Fitting a helical minibinder to a YokE-like PH domain

The surface this binder covers is the exposed face of a helix, together with a neighbouring strand and loops, where hydrophobic patches lie among charged side chains. It belongs to a YokE-like PH domain-containing protein from a Candidatus Bathyarchaeota archaeon. The binder has 64 residues and makes contact through two helices. All structures and binding effects here are computed predictions, and none has been measured.

The target sequence: MEENEMKETLQEIYIIAKDKNLKIRFFFKGVRYILCINGLIRARDKNFNIVPWSLAFGSKTPYSVLQTISIEKIEVENKDGDIMIFEKLDELISWLKKIRYEK

The starting binder, our initial running best: SIIKEIVEKIYKPLQSILFSFIWGLNEEEEQEEDENGEKKKEYIKQADIIFKILLPFYYLREAL

The two are predicted to dock like this:
């Protein structure tokens, strides 16, 4: 039953994002598909159309995608439409943990 | 502590159930073309219910 650290990390990202009404988009180096967190976890193409997960990432779980594919950038969109950009997952996590207690 | 163990025993299963709704089941739902979106709406509703139950335990767990 033990889960890896990335599974815990992604689940925490989802929880904070949903609590704070944030949309998160992960862009990957050399990959034309993006991992999107917006109430659901979905794959989209670069035009933001939803595509089947298996087409985009094969049999990888979202945790495996984040573990194995290099991140190009991370966009975070708040409820007002403002976009923040992070280059690394650790930067996103640190920021989310700072804002989780804000209104 | 006994409180920490109880919180973990509640949190972990809820966490697993939530993620089955937001990714695993939703992939199948996204391939179904329902003009009214009823099946997708149902999965989102279930995920929202579990999230609302989970959220207080997330913050309690982080405080411990």
């Amino acid at each position: 039953m033990e889960e890896n650290e990335m599974k815990e990390t992604l689940q925490e990202i989802y929880i904070i994002a949903k609590d704070k009404n944030l949309k998160i988009r992960f862009f990957f180096k050399g990959v034309r598909y993006i991992l999107c967190i917006n109430g659901l976890i979905r794959a989209r193409d670069k035009n933001f159309n939803i595509v089947p997960w298996s087409l985009a990432f094969g049999s990888k779980t979202p945790y495996s995608v984040l573990q194995t594919i290099s991140i190009e950038k991370i966009e975070v969109e708040n409820k007002d439409g403002d976009i923040m950009i992070f280059e690394k997952l650790d930067e996103l996590i640190s920021w989310l943990k700072k804002i989780r207690y804000e209104k | 502590s006994i409180i920490k163990e109880i919180v973990e025993k509640i949190y972990k299963p809820l966490q697993s159930i939530l993620f089955s709704f937001i990714w695993g089941l939703n992939e199948e739902e996204e391939q179904e073309e329902d003009e009214n979106g009823e099946k997708k709406k149902e999965y989102i509703k279930q995920a929202d219910i579990i999230f609302k139950i989970l959220l207080p335990f997330y913050y309690l767990r982080e405080a411990l």

Phe21, in the binder's first helix, only grazes the target's Leu40, so what does Phe21Gln do? Predicted binding is about the same, and the running best stays. Glutamine grazes Leu40 too, which suggests the ring contributes little to the interface.

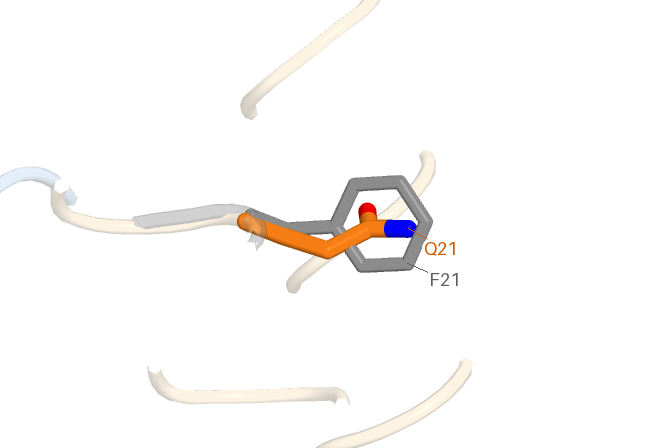
Phe21Gln, with the old side chain gray and the new one orange; target residues, blue in these views, are too distant to appear here. Throughout, dashed lines are the polar contacts of just the one model drawn; the discussion ignores those that don't recur across predictions.

Nearby, the binder's Leu18 rests on the target's Tyr14, while Phe19 meets Leu10, Gln11, Tyr14, Ile41 and Tyr63. What follows from Leu18Val/Phe19Leu? This mutant is predicted to bind much worse. Val18 hardly reaches Tyr14, Leu19 keeps only Gln11, and the binder's Ile22 loses its backbone hydrogen bond to the target's Ile41. Shrinking both neighbours probably leaves this hydrophobic patch underfilled.

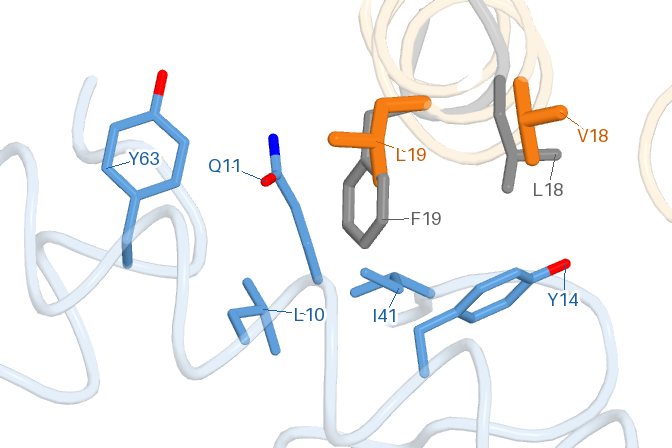
Leu18Val/Phe19Leu beside the target's Leu10, Gln11, Tyr14, Ile41 and Tyr63.

What about Phe19Leu/Glu62Ile, which removes the same ring along with a second-helix glutamate that pairs with the target's Arg100 but sits near its like-charged Glu12? Predicted binding is essentially unchanged, and neither mutation is kept. Leu19 makes only glancing contacts, while Ile62 lies against Arg100. Either relief from repulsion offsets the lost ring, or the previous loss owed much to Leu18Val.

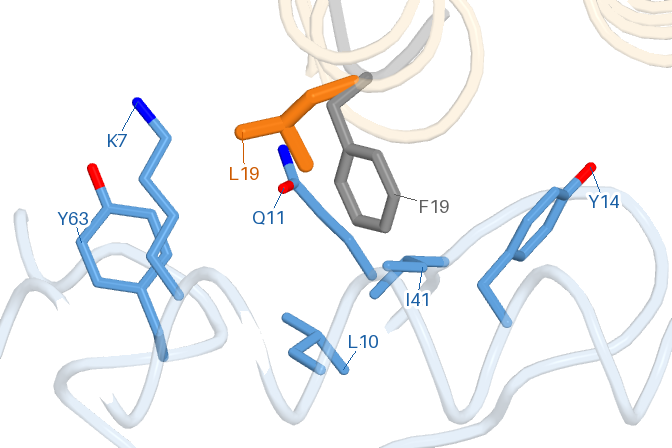
Phe19Leu with the target's Lys7, Leu10, Gln11, Tyr14, Ile41 and Tyr63.

The binder's Trp23 lies against the target's Ile41, Trp53, Thr61 and Pro62. Its Tyr58, in the second helix, hydrogen-bonds to Glu12 and Arg100 and touches Ile15 and Ile16. How does Trp23Gln/Tyr58Phe fare? It is predicted to bind worse. Gln23 retains only Pro62, and Phe58 keeps the packing without the hydrogen bonds. Either loss could be responsible.

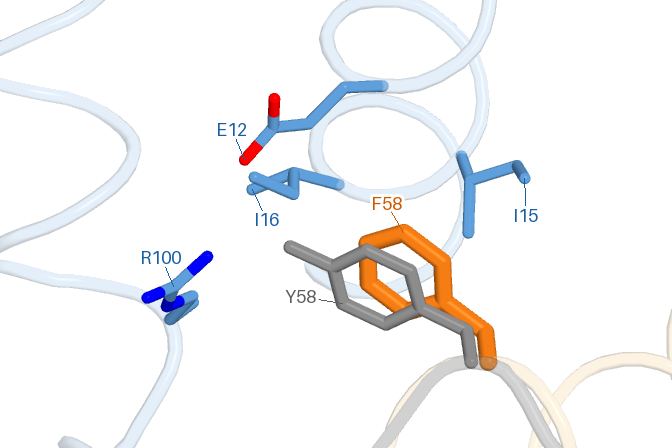
Tyr58Phe among the target's Glu12, Ile15, Ile16 and Arg100.

Now take Asn26 in the first helix, touching the target's Arg42, and Ile44 in the second, touching Leu40. What does Asn26Gln/Ile44Glu bring? The mutant is predicted to bind better and becomes the running best. The longer Gln26 reaches the target's Trp53, and Glu44 still meets Leu40. The added reach may help, as may an acid near a basic stretch of the target, but the two effects cannot be separated.

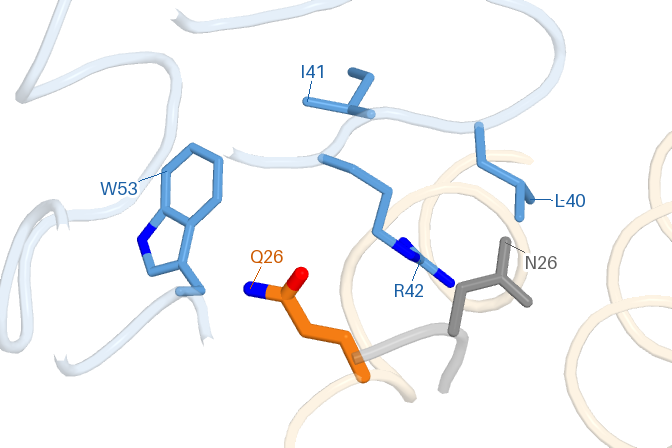
Asn26Gln near the target's Leu40, Ile41, Arg42 and Trp53.

The binder's Ile22 nestles against the target's Tyr14, Leu40 and Ile41, with hydrogen bonds involving the backbone to Ile41 and Arg42. What if Ile22Trp/Trp23Met moves the tryptophan there from its site by Trp53 and Pro62? Predicted binding is much worse. Trp22 hydrogen-bonds to Tyr14 but loses Leu40 and the backbone bonds, and Met23 only skims Thr61 and Pro62. The binder's Phe19 also leaves Tyr14 and Ile41, so the misplaced bulk may unseat the helix.

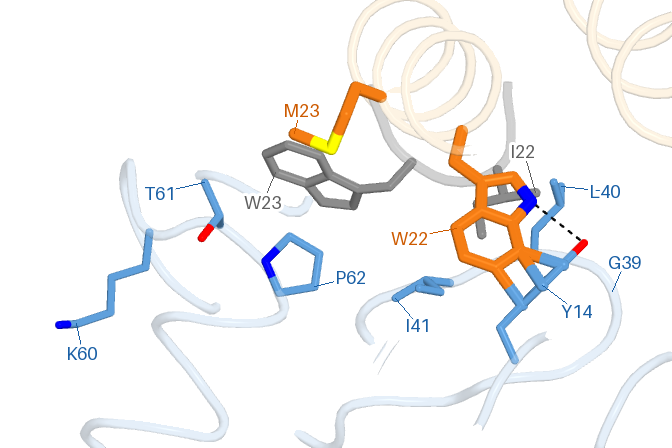
Ile22Trp/Trp23Met with the target's Tyr14, Leu40, Ile41, Thr61 and Pro62.

Both Ile22 and Glu44 of the binder touch the target's Leu40. Where does Ile22Leu/Glu44Gln lead? It is predicted to bind worse. Gln44 keeps that contact, but Leu22 holds only Tyr14 and the backbone bonds disappear. Leucine branches farther from the backbone than isoleucine and may fit less well, though the lost charge could also matter.

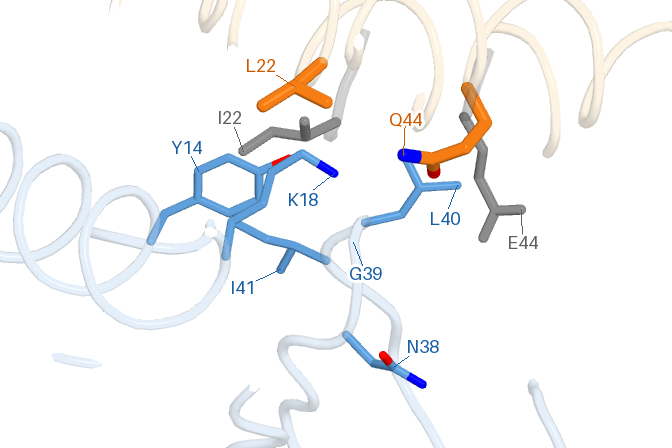
Ile22Leu/Glu44Gln beside the target's Tyr14, Lys18, Leu40 and Ile41.

What does Tyr58Phe do alone, removing just the hydroxyl that bonds to the target's Glu12 and Arg100? The prediction is for worse binding. The ring still lies against Glu12, Ile15 and Ile16, so the missing hydrogen bonds are the likely cost. This could also account for the loss with Trp23Gln/Tyr58Phe.

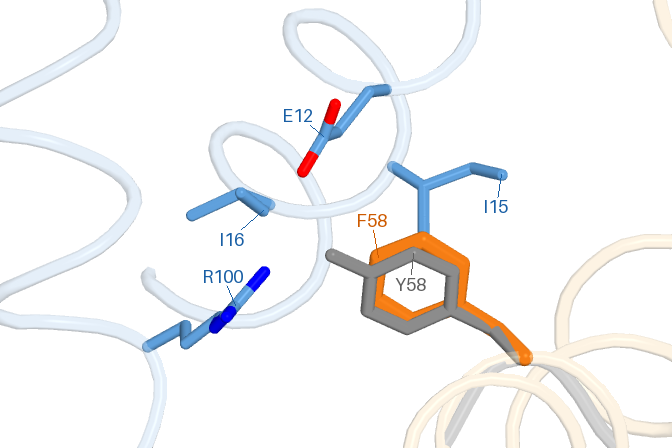
Tyr58Phe with the target's Glu12, Ile15, Ile16 and Arg100.

Next door, the binder's Tyr59 lies against the target's Arg100 and Tyr101 and hydrogen-bonds to Asp19 and the Arg100 backbone. What happens with Leu18Trp/Tyr59Glu, which also replaces the leucine on Tyr14? This pair is predicted to bind much worse. Glu59 scarcely touches Arg100 and loses the hydrogen bonds. Trp18 spreads over Gln11, Tyr14 and Ile15, but the binder's Phe19 and Ile22 shed contacts. Crowding in one helix and lost anchoring in the other may both contribute.

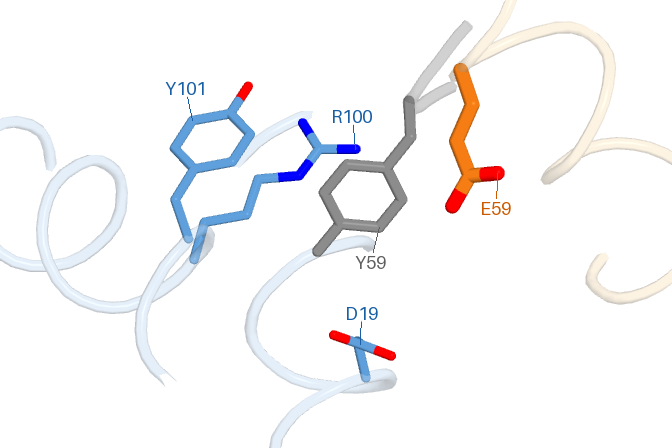
Tyr59Glu near the target's Asp19, Arg100 and Tyr101.

In the first helix, the binder's Gln15 touches and hydrogen-bonds to the target's Gln11. What is the effect of Gln15Val? It is predicted to bind better, and we carry it forward. Valine keeps the contact without the bond. An exposed hydrogen bond often gains little over bonding to water, so a compact nonpolar group may serve better here.

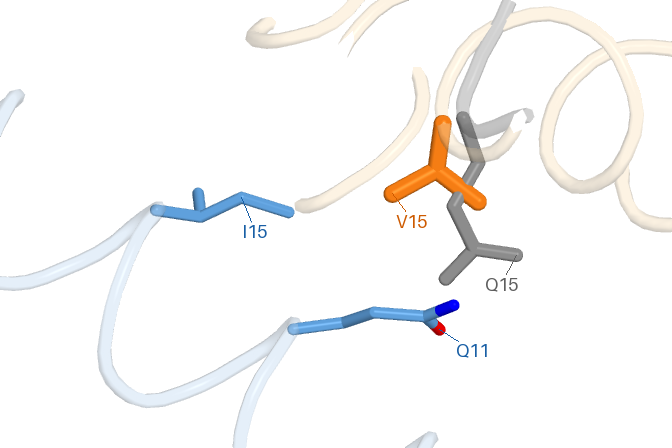
Gln15Val beside the target's Gln11 and Ile15.

Consider Trp23Phe/Leu55Lys, which changes the ring against the target's Ile41, Trp53, Thr61 and Pro62, and a second-helix leucine against Asp19. Which way does it go? The mutant is predicted to bind worse. Lys55 forms a salt bridge with Asp19, but Phe23 reaches only Pro62 and Tyr63, and the binder's Phe19 loses much of its packing. The new ion pair apparently cannot make up for that.

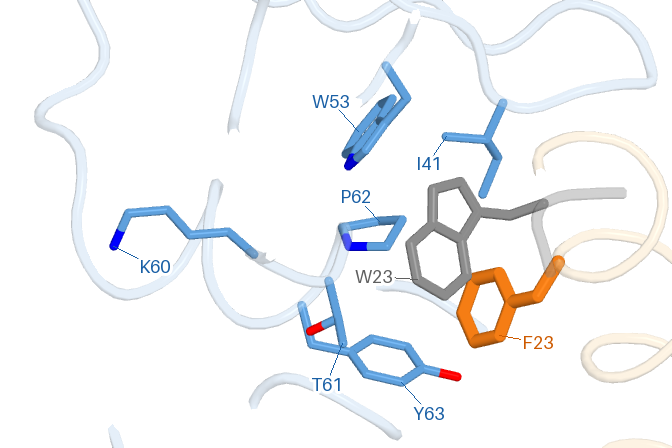
Trp23Phe with the target's Ile41, Trp53, Thr61, Pro62 and Tyr63.

Ile2, at the start of the binder's first helix, has no lasting contact with the target. What does Ile2Leu change? Predicted binding stays about level, and the mutation is not kept. Leucine makes no lasting contact either, so the interface has little reason to respond.

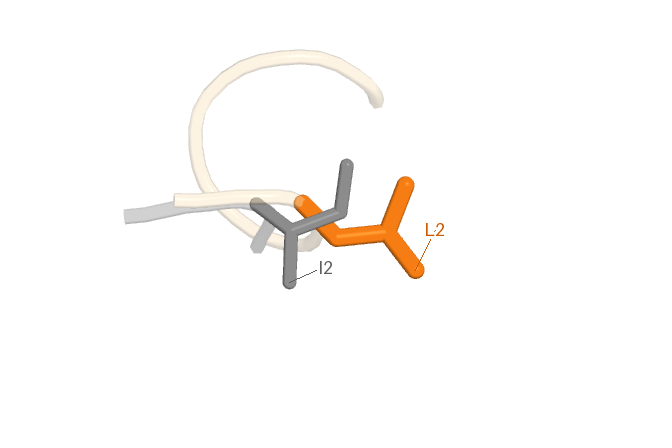
Ile2Leu, with no target residue near enough to draw.

The binder's Glu33 sits in a loop without steady target contact, and Asp48, in the second helix, forms a salt bridge with the target's Lys18. How does Glu33Gly/Asp48Glu compare? It is predicted to bind better and takes over as the running best. Glu48 keeps the bridge and Gly33 stays clear, so the contacts do not explain the gain. Glutamate suits helices better than aspartate, and glycine may ease the turn.

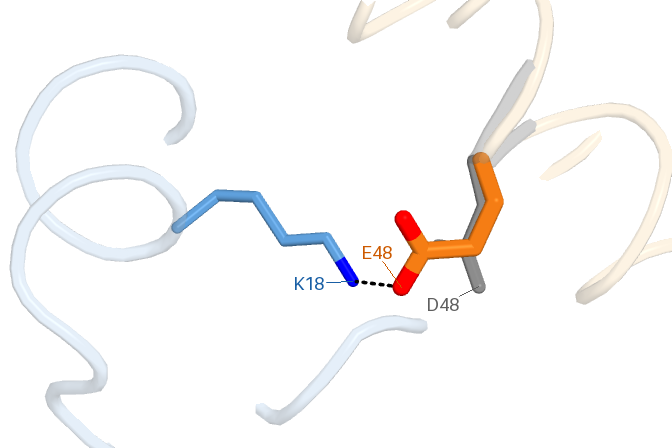
Asp48Glu and the target's Lys18.

What of Ile22Leu/Ile50Ala, which changes the residue on the target's Tyr14, Leu40 and Ile41 together with a second-helix residue lacking steady target contact? Predicted binding is worse. Ala50 also stays off the target, while Leu22 again keeps only Tyr14. The repeat points toward position 22, although alanine might weaken the binder's own packing.

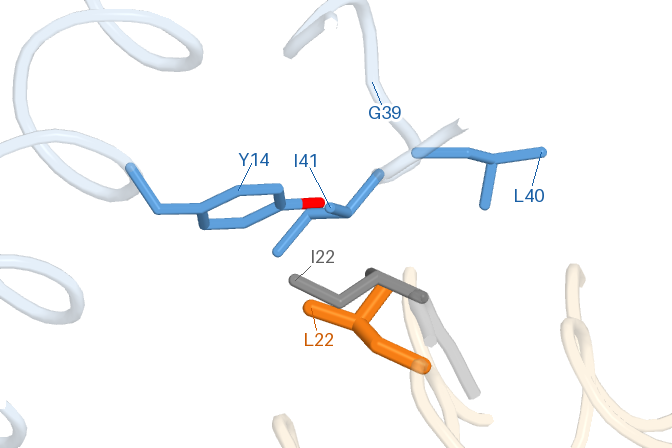
Ile22Leu beside the target's Tyr14, Gly39, Leu40 and Ile41.

The binder's Glu30, late in the first helix, touches the target's Pro52 and hydrogen-bonds to Ser54 and the Trp53 backbone. What comes of Ile22Leu/Glu30Asp, which alters this site and the one at Ile41? This mutant is predicted to bind worse. Leu22 is left with Tyr14, and Asp30 merely brushes Pro52 and Ser54, probably too short to make the bonds.

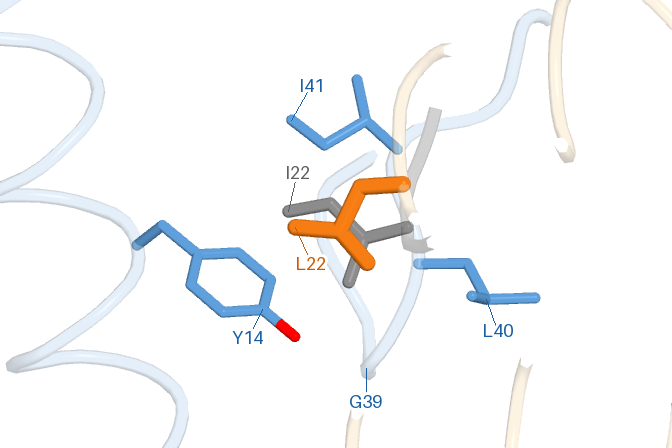
Ile22Leu with the target's Tyr14, Gly39, Leu40 and Ile41.

And Ile22Leu/Leu25Val, where the isoleucine against Tyr14, Leu40 and Ile41 changes alongside a first-helix leucine with no steady target contact? Worse binding is predicted. Val25 stays clear, and here Leu22 keeps all of isoleucine's contacts, so their loss cannot be a general explanation. Instead, the binder's Gln26 and Glu30 lose hydrogen bonds to the target's Ile41 and Ser54. A subtle shift of the helix, from either mutation, is plausible.

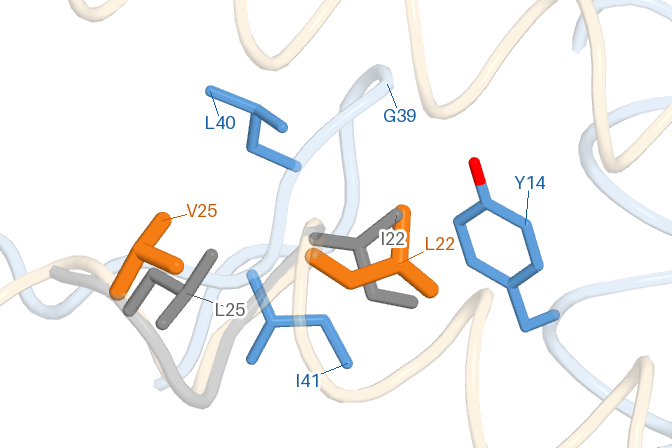
Ile22Leu/Leu25Val near the target's Tyr14, Gly39, Leu40 and Ile41.

The binder's Leu18 and Ile22 both lean on the target's Tyr14. What does Leu18Lys/Ile22Val do? It is predicted to bind much worse. Val22 preserves most contacts, and the new lysine hydrogen-bonds to Tyr14, but its charge lands near the target's own Lys18. Repulsion and a thinner hydrophobic cover are likely causes.

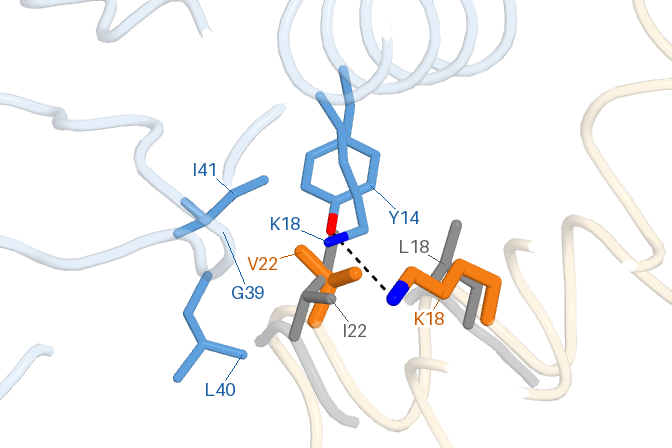
Leu18Lys/Ile22Val with the target's Tyr14, Lys18, Leu40 and Ile41.

The binder's Tyr58 covers the target's Ile15 and bonds to both Glu12 and Arg100. How does Tyr58Arg turn out? The prediction is for much worse binding. Arginine forms a salt bridge with Glu12 but brings positive charge close to Arg100, and the binder's Tyr11, Leu54 and Leu55 lose their contacts. Tyrosine probably suits this spot because its neutral hydroxyl can accept and donate hydrogen bonds, satisfying both charges.

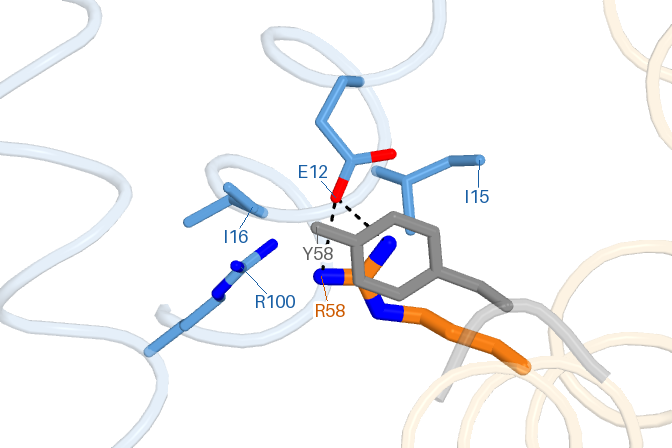
Tyr58Arg among the target's Glu12, Ile15, Ile16 and Arg100.

The best design overall carries Gln15Val/Asn26Gln/Glu33Gly/Ile44Glu/Asp48Glu. It is predicted to bind much better than the start, with a confidently modelled interface.

Its sequence: SIIKEIVEKIYKPLVSILFSFIWGLQEEEEQEGDENGEKKKEYEKQAEIIFKILLPFYYLREAL

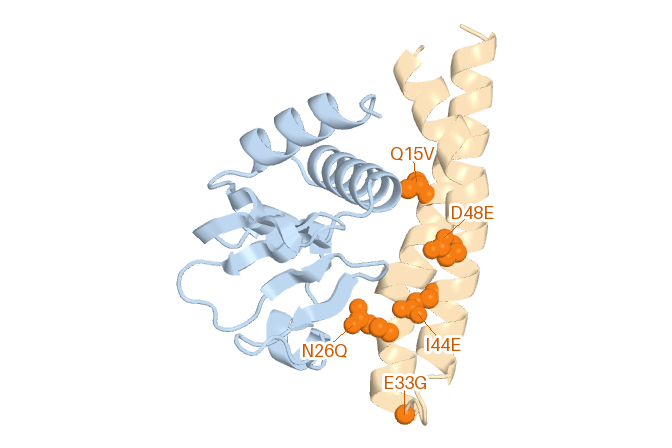
The final complex, with the target pale blue, the binder pale orange and the side chains that differ from the start as orange spheres.

So what does this target want? Along the binder's first helix, the predictions favor a closely fitted hydrophobic surface: Val15 against the target's Gln11, Leu18 on Tyr14, Ile22 against Leu40 and Ile41, and Trp23 across Trp53 and Pro62. Phe19 fills out this patch, though leucine is tolerated alongside Glu62Ile. Farther along, they favor the long polar side chains of Gln26 and Glu30, which reach the target's Arg42, Trp53 and Ser54.

On the second helix, the predictions favor Tyr58 between the target's Glu12 and Arg100, Tyr59 spanning Asp19 and Arg100, Glu44 by Leu40 and Glu48 facing Lys18. The binder's Phe51 and Leu54 cover the target's Ile15 but are never varied. Only the preferences at binder positions 15 and 58 rest on single mutations, while positions 2 and 21 accept the changes tried.

The predictions argue against resizing or reshaping binder residues 18, 22 and 23, removing the hydroxyl at 58, and placing positive charge beside the target's Lys18 or Arg100. On this surface, a new salt bridge or hydrogen bond is not expected to repay the disruption of a snug fit around it.